Student: The starting design is a nanobody against Mediator of RNA polymerase II transcription subunit 21 from Zymoseptoria tritici.

Target: MDITDAPRTPPEADEREQYSQCVALIGERMFDDAVLLLRNLVAELEGRDRNAIPSKEFMLQEIGALRLLVHGLEGLGRDEEARRKEEEVEMKQLQLELMG

Nanobody: QVQLQESGGGLVQAGGSLRLSCAASRSIGSFPDMNWYRQPPGMQRELVATITSGGSTNYADSVKGRFTISRDRARNTVYLQMNSLKPEDTGVYYCNANMRFVGIDGELNYWGQGTQVTVSS

A model of the two together, with the target as the first chain:
Amino acid sequence: MDITDAPRTPPEADEREQYSQCVALIGERMFDDAVLLLRNLVAELEGRDRNAIPSKEFMLQEIGALRLLVHGLEGLGRDEEARRKEEEVEMKQLQLELMG
Amino acid sequence: QVQLQESGGGLVQAGGSLRLSCAASRSIGSFPDMNWYRQPPGMQRELVATITSGGSTNYADSVKGRFTISRDRARNTVYLQMNSLKPEDTGVYYCNANMRFVGIDGELNYWGQGTQVTVSS
């Protein structure tokens, strides 16, 4: 998968559309479809190079995607998994505050 | 999924008090803003009070000093204490959970069904 810094193909436009789709799916109470898509999006974010210091924008994207995933998981009644993801959100929010 | 249910509305004389409750069907966590809106007869819905995820409160000028919003996270419940009620406070009161996802430019809103408040002179 080539989603790195290649300016020839801007995959970030597809990513924004997928987030919009996830928000719409949750709003329509289609939690299964939303969670499936969100897991893939979160996995992609987690798979990026972890040796670099993340930007504030990247961390906000991670937090936003994880929060939306929590919401989808709660919609499915998967509360323990949602709680674990909420803990990840809290940790990332603390890290973001320390970058300030 | 989050479902919001309001209660505590009713008929009250001017100068009286009511306490509205908004119970969430499951934990909302700490990141949603919780709001009370009202819709007076024949008018548009208007914001009355907000309590942010961080606990800051804000009020419409027309209710400032008379209404108090509070949250009980353990009970997944938000309250609106309404004192010194006036006939112009009459309307349907709605609870709202607003979730903004800045990093992905997303927003979700959950609404309750509303509870009627009628203030007679």

How does it sit?

Tutor: Every structure and outcome here is a model's prediction, plausible but untested. Numbering runs sequentially along each chain, without an antibody scheme.

The nanobody's CDR3 lies against the target's helices. Its Phe101, Ile104 and Leu108 cover a largely nonpolar surface including target Tyr19, Val23, Ile26 and Leu68, while its Met99 and Tyr110 meet target His71. Binder Gln1 and Arg26, the latter in CDR1, hydrogen-bond to the backbone of target Glu74. This design is our initial baseline.

Student: Binder Met99 rests against target His71. What does M99N do?

Tutor: The mutant is a far poorer predicted binder, with no reliable placement on the target. Asparagine is shorter and more polar, so it probably cannot replace methionine's flexible, greasy contact.

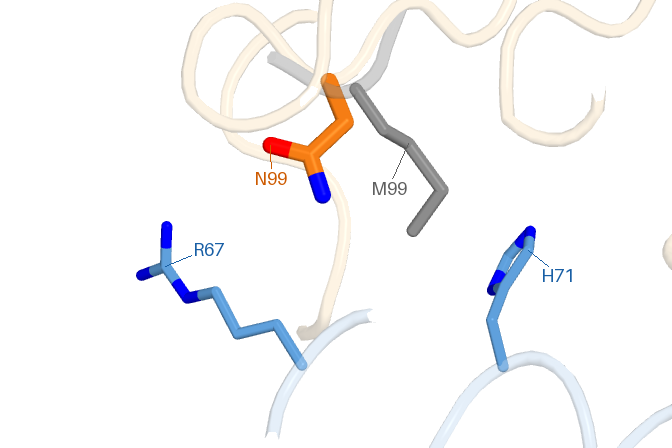
M99N laid onto the earlier pose near target Arg67 and His71, with the old side chain gray, the new one orange and target residues blue. Dashes in these pictures mark polar contacts in a single prediction; a bond that most other predictions lack is treated as absent in the text.

Student: And E107P? Binder Glu107 only grazes target Val23.

Tutor: The predicted effect is strongly negative, and the model finds no convincing arrangement. So slight a contact hardly explains that. Proline restricts the backbone and removes its amide hydrogen, which may distort CDR3.

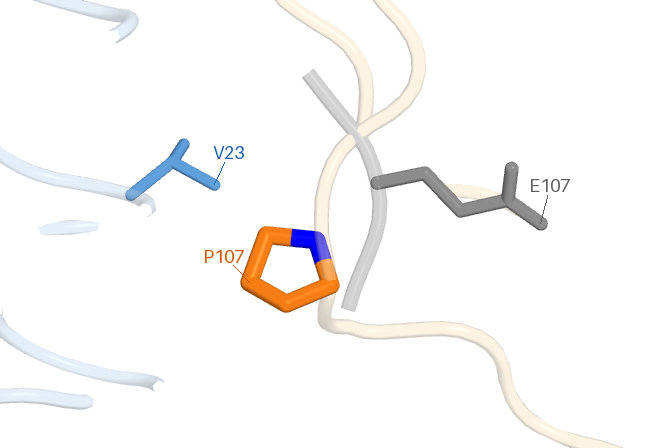
E107P beside target Val23.

Student: Consider F31L/F101Y. Binder Phe31 has no stable contact, while Phe101 lies against target Gly64, Arg67 and Leu68.

Tutor: It performs about the same in silico, so the baseline stays. Leu31 also makes no lasting contact. Tyr101 keeps target Arg67 and Leu68, leaves Gly64 and hydrogen-bonds to His71. Binder Ser30 gains a hydrogen bond to target Arg67, while binder Gln1 leaves target Phe31. Gains and losses may cancel.

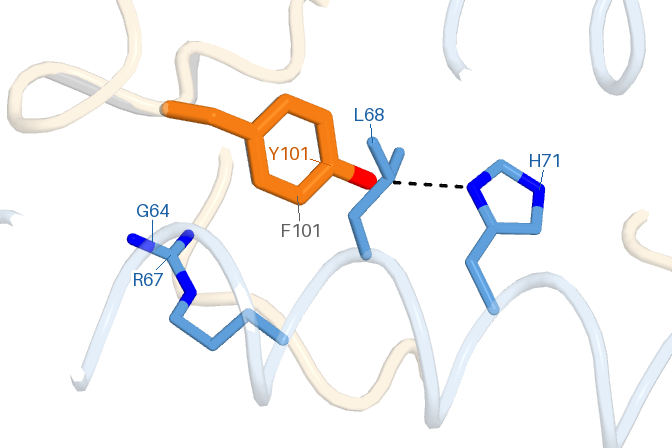
F101Y among target Gly64, Arg67, Leu68 and His71.

Student: What about S27G/F31Y? Binder Ser27 just brushes target Glu74, and Phe31 is unengaged.

Tutor: This mutant outperforms the baseline in silico and replaces it. Tyr31 settles against target Arg67 and Glu86, Gly27 still only skims Glu74, and binder Gln1 loses its backbone bond there. A ring with a polar tip plausibly suits those charged neighbors, but the two substitutions arrive together, so neither can take the credit.

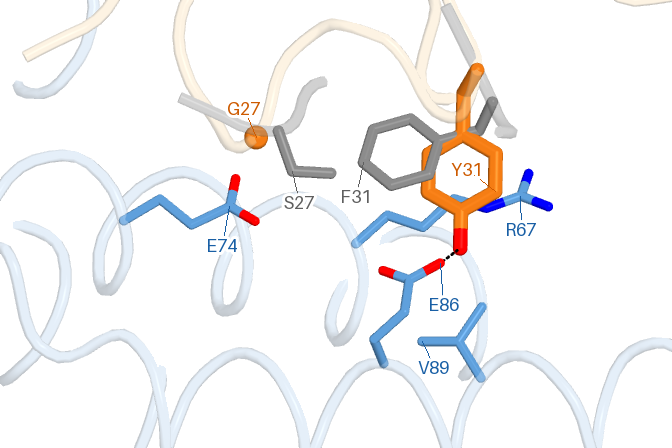
S27G/F31Y with target Arg67, Glu74, Glu86 and Val89.

Student: M99Y/F101W changes the binder residue touching target His71 and the one touching Arg67 and Leu68. How does it fare?

Tutor: It underperforms badly in silico, without a dependable binding mode. Two enlarged side chains may crowd CDR3 against the helix, though either alone could be responsible.

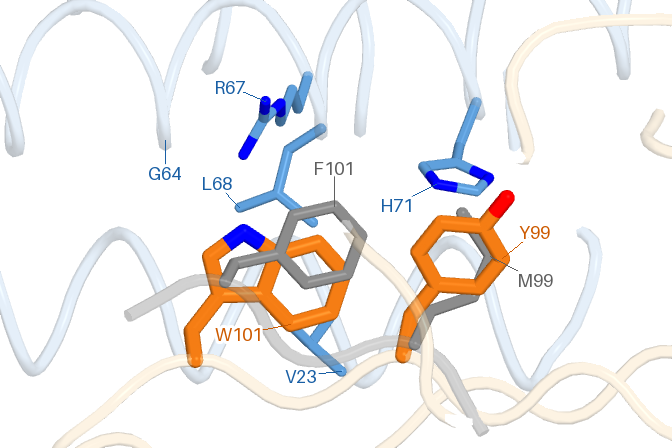
M99Y/F101W near target Val23, Gly64, Arg67, Leu68 and His71.

Student: Binder Pro32 has no consistent contact with the target. What happens with P32F?

Tutor: The predicted effect is positive, and this becomes the baseline. Phe32 lies against target His71, which binder Met99 now leaves. Binder Tyr31 adds target Val70, and binder Phe101 trades target Arg67 for Tyr19. At target Arg29, a backbone hydrogen bond involving binder Val2 appears as Gln1's packing goes. An aromatic ring is a natural partner for histidine, and removing proline may also let CDR1 adjust.

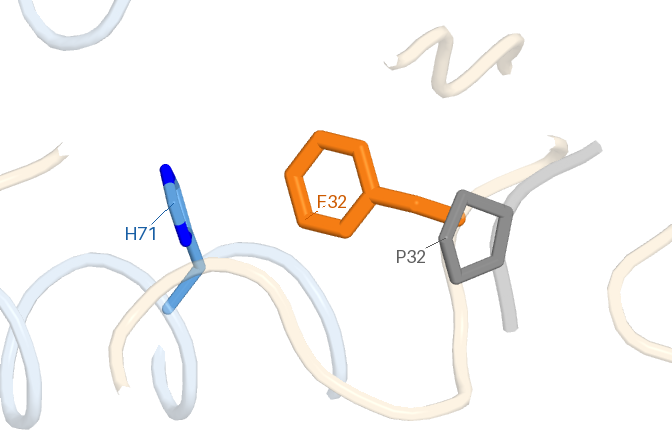
P32F beside target His71.

Student: Binder Val102 nestles against target Glu57, Leu60 and Gln61. What does V102W give?

Tutor: A poorer predicted binder. Tryptophan touches the same three residues, so the contacts don't explain the decline. Perhaps the extra bulk fits awkwardly while reaching nothing new.

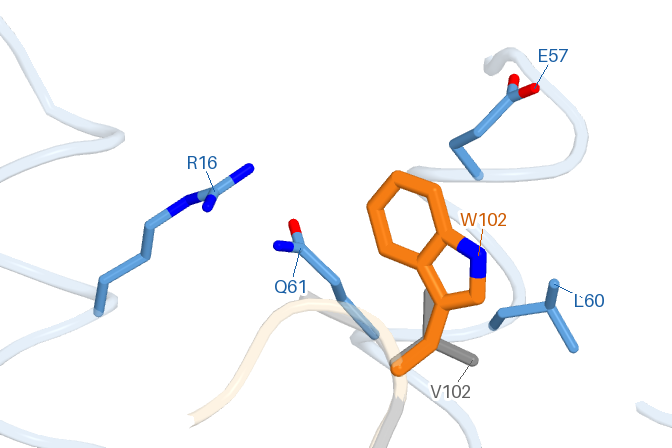
V102W with target Arg16, Glu57, Leu60 and Gln61.

Student: G27S restores the original serine. Binder Gly27 currently makes a backbone hydrogen bond to target His71. What follows?

Tutor: The mutant outperforms by a wide margin in silico and is our new baseline. Ser27 touches target His71, hydrogen-bonds to it and to Glu74, and adds a backbone bond to Glu74. Binder Ser25 also bonds to Glu74. Binder Arg26 moves against target Arg83 despite their like charges, and binder Tyr31 leaves target Glu86.

The small hydroxyl side chain seems to organize a polar network. Serine hardly touched the target at the start, so its value probably depends on the substitutions at 31 and 32.

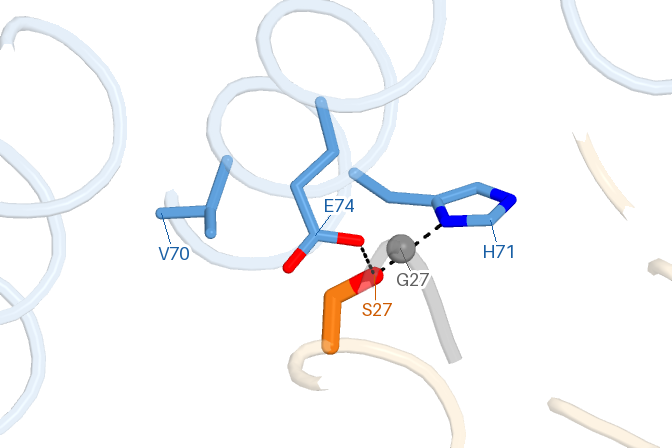
G27S with target Val70, His71 and Glu74, the old binder laid onto the new pose.

Student: With binder Ser27 bonded to target His71 and Glu74, how does S27R compare?

Tutor: Its predicted effect is sharply negative. Arg27 forms salt bridges with target Glu74 and Glu86, and binder Arg26 and Tyr31 pick up contacts with those two, respectively. But position 27 loses His71, binder Ser25 loses its Glu74 bond, and Arg26 leaves target Arg83. Complementary charge apparently cannot replace serine's close fit.

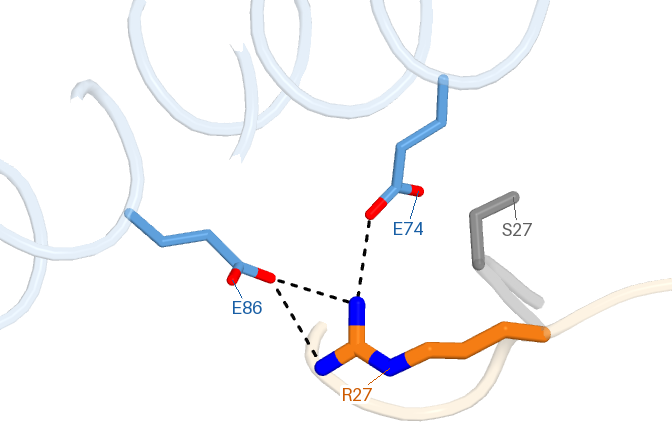
S27R with target Glu74 and Glu86, the old binder laid onto the new pose.

Student: And V102N? Binder Val102 contacts target Glu57, Leu60 and Gln61, with a backbone hydrogen bond to Gln61.

Tutor: That is a much poorer predicted binder. Asn102 retains only Leu60 and loses the hydrogen bond, while binder Tyr31 replaces Arg26 in packing against target Glu86. Taken with tryptophan, this suggests the spot prefers a compact, nonpolar side chain.

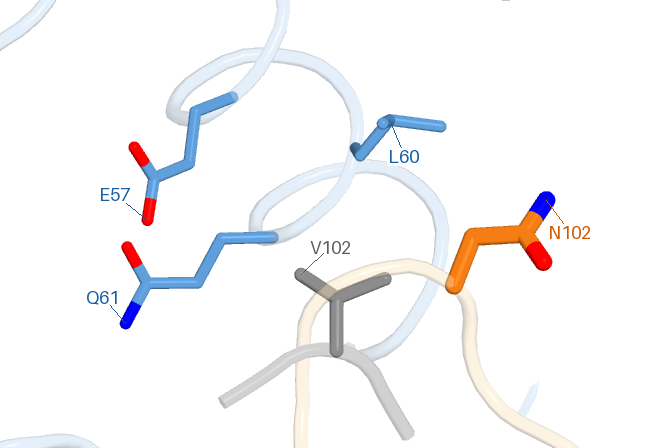
V102N beside target Glu57, Leu60 and Gln61.

Student: Binder Ile28 leans on target His71. What about I28Q?

Tutor: It underperforms severely in silico. Gln28 leaves His71 for target Val70 and Glu74, hydrogen-bonding to the latter. Meanwhile binder Ser25 loses its Glu74 bond and Arg26 leaves target Arg83. Isoleucine's nonpolar contact may hold CDR1 in position, which one new hydrogen bond does not make up for.

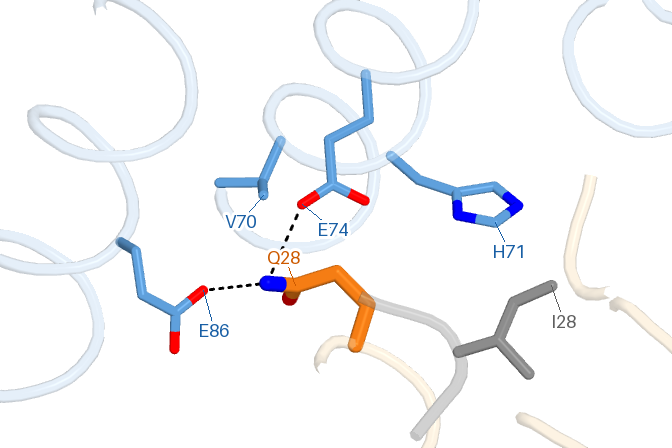
I28Q among target Val70, His71, Glu74 and Glu86.

Student: Take S27V/F101L. Binder Ser27 bonds to target His71 and Glu74, and Phe101 covers target Tyr19, Val23, Gly64 and Leu68.

Tutor: The predicted effect is negative. Val27 merely touches Glu74, and Leu101 keeps only Val23. New hydrogen bonds link binder Gly29, Ser30 and Val102 to target Glu74, Glu86 and Tyr19, respectively, but the Ser25 bond and Arg26's contact with target Arg83 vanish. Either the missing hydroxyl or the missing ring could account for the decline.

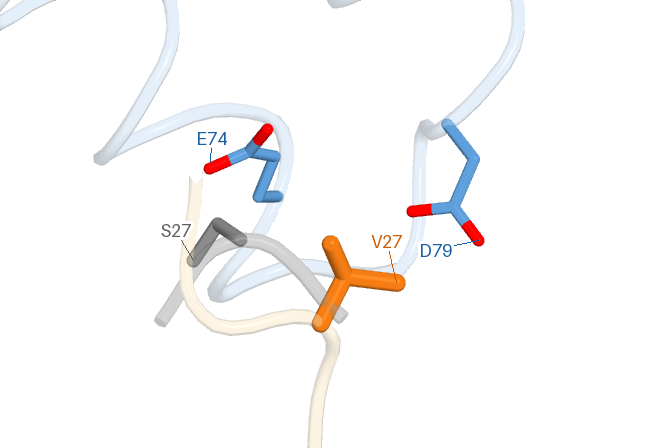
S27V near target Glu74 and Asp79, the old binder laid onto the new pose.

Student: Binder Tyr110 both touches and hydrogen-bonds to target His71. What is the outcome of Y110K?

Tutor: A far poorer predicted binder, which the model cannot place with confidence. Lysine can donate hydrogen bonds, but it lacks the flat ring that probably seats tyrosine against histidine.

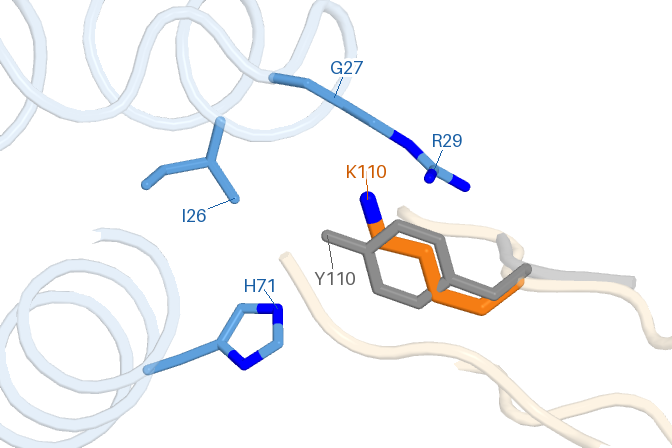
Y110K laid onto the earlier pose near target Ile26, Gly27, Arg29 and His71.

Student: L108H/Y110D alters that tyrosine along with binder Leu108, which sits on target Val23, Ile26 and Leu68. What happens?

Tutor: The mutant underperforms heavily in silico, and no trustworthy complex emerges. Histidine brings polarity to a greasy patch, and aspartate removes the ring beside target His71. Both are plausible causes, and this pair cannot separate them.

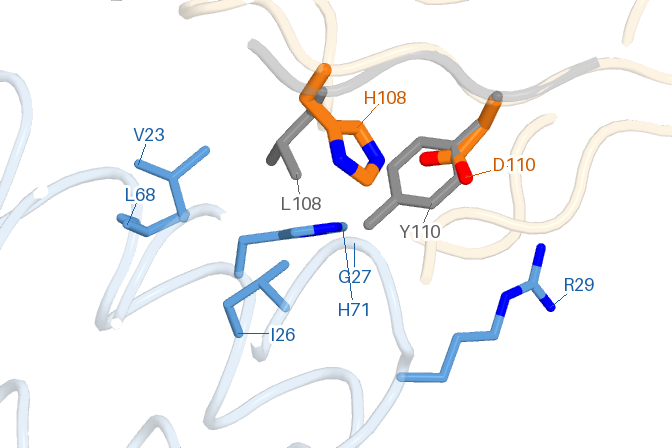
L108H/Y110D laid onto the earlier pose near target Val23, Ile26, Gly27, Arg29, Leu68 and His71.

Student: Binder Ile104 now contacts target Arg16, Tyr19 and Ser20. How does I104L do?

Tutor: The predicted effect is large and negative. Leu104 keeps Tyr19 but exchanges Arg16 and Ser20 for Gln61. Farther off, binder Gln1 regains target Arg29, while binder Ser25 and Arg26 lose target Glu74 and Arg83. Leucine has the same size but branches differently, so shape seems to matter, perhaps by shifting how the whole nanobody sits.

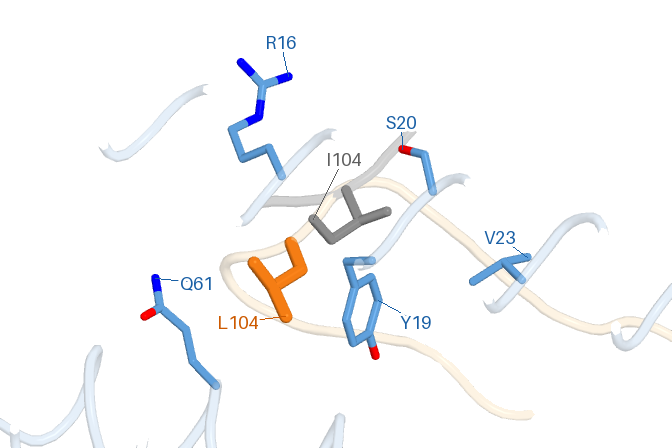
I104L with target Arg16, Tyr19, Ser20, Val23 and Gln61.

Student: What of Y31R, where binder Tyr31 lies across target Arg67, Val70 and Val89?

Tutor: It is a much poorer predicted binder, with its position on the target left uncertain. Arginine probably covers the two valines less well than a ring, and it may be repelled by Arg67.

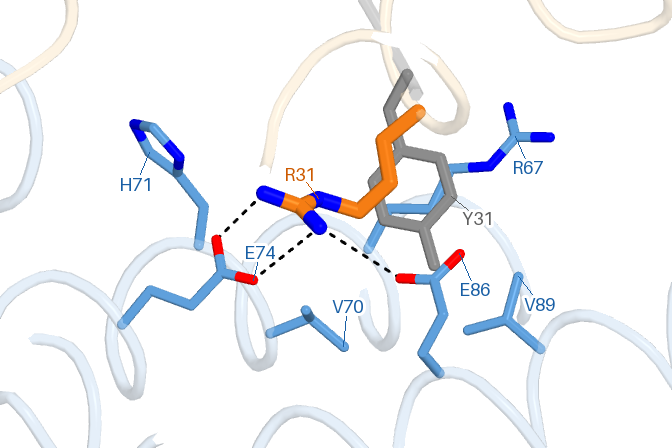
Y31R among target Arg67, Val70, His71, Glu74, Glu86 and Val89.

Student: And F32N/F101L? Binder Phe32 meets target His71, and Phe101 spans target Tyr19, Val23, Gly64 and Leu68.

Tutor: This mutant underperforms drastically in silico, with no settled pose. Two aromatic contacts go at once. Leu101 still allowed a pose alongside Val27, which casts suspicion on Asn32, though it is not tested alone.

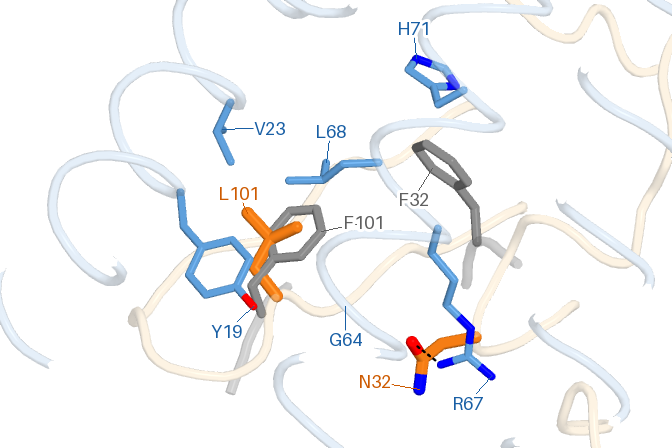
F32N/F101L near target Tyr19, Val23, Gly64, Arg67, Leu68 and His71.

Student: How about I28Y/L108F? Binder Ile28 touches target His71, and Leu108 touches target Val23, Ile26 and Leu68.

Tutor: The predicted effect is strongly negative, and no credible docking remains. Both positions may be too snug for aromatic rings, but the fault cannot be assigned to either.

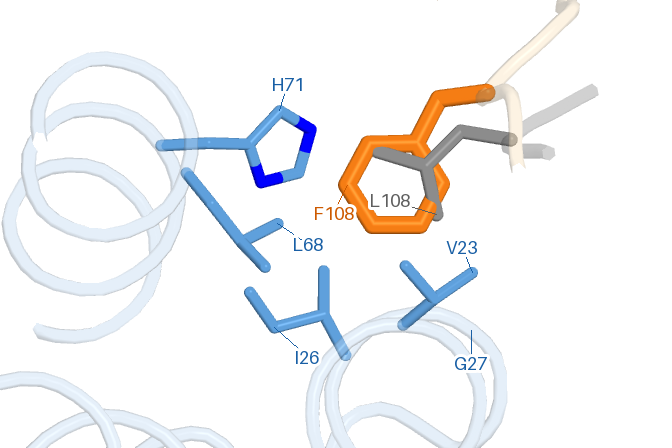
L108F near target Val23, Ile26, Gly27, Leu68 and His71.

Student: Which design is best overall?

Tutor: The baseline reached with G27S. It is a far better predicted binder than the start, with a confidently modelled interface. Because position 27 returns to serine, its net change is just F31Y/P32F.

Final nanobody: QVQLQESGGGLVQAGGSLRLSCAASRSIGSYFDMNWYRQPPGMQRELVATITSGGSTNYADSVKGRFTISRDRARNTVYLQMNSLKPEDTGVYYCNANMRFVGIDGELNYWGQGTQVTVSS

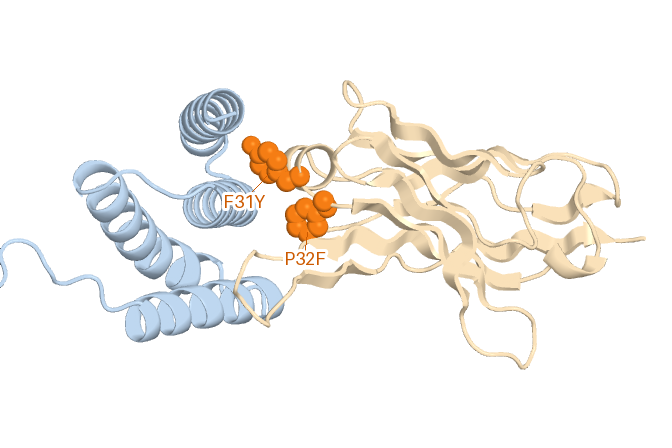
The whole final complex, with the target pale blue, the binder pale orange and side chains that differ from the start as orange spheres.

Student: So what does this target want from a binder?

Tutor: The predictions favor surrounding target His71 with a small hydrogen-bonding serine at binder position 27, nonpolar isoleucine at 28, and aromatic rings at 32 and 110. Binder Ser25 and Ser27 engage target Glu74, Arg26 forms a salt bridge with target Glu86, and Tyr31 covers target Arg67, Val70 and Val89.

In CDR3, they favor closely fitting hydrophobic side chains: compact valine at 102 against target Leu60 and its neighbors, and isoleucine at 104 beside target Tyr19. Phe101 and Leu108 cover the patch around target Val23 and Leu68, although they are changed only in pairs, and tyrosine at 101 appears tolerable in the starting background.

They disfavor positive charge at binder positions 27, 31 and 110, polar amides at 28, 99 and 102, extra bulk at 102 and proline at 107. Even a new salt bridge or a same-sized side chain can leave a poorer predicted binder when the surrounding fit is disturbed.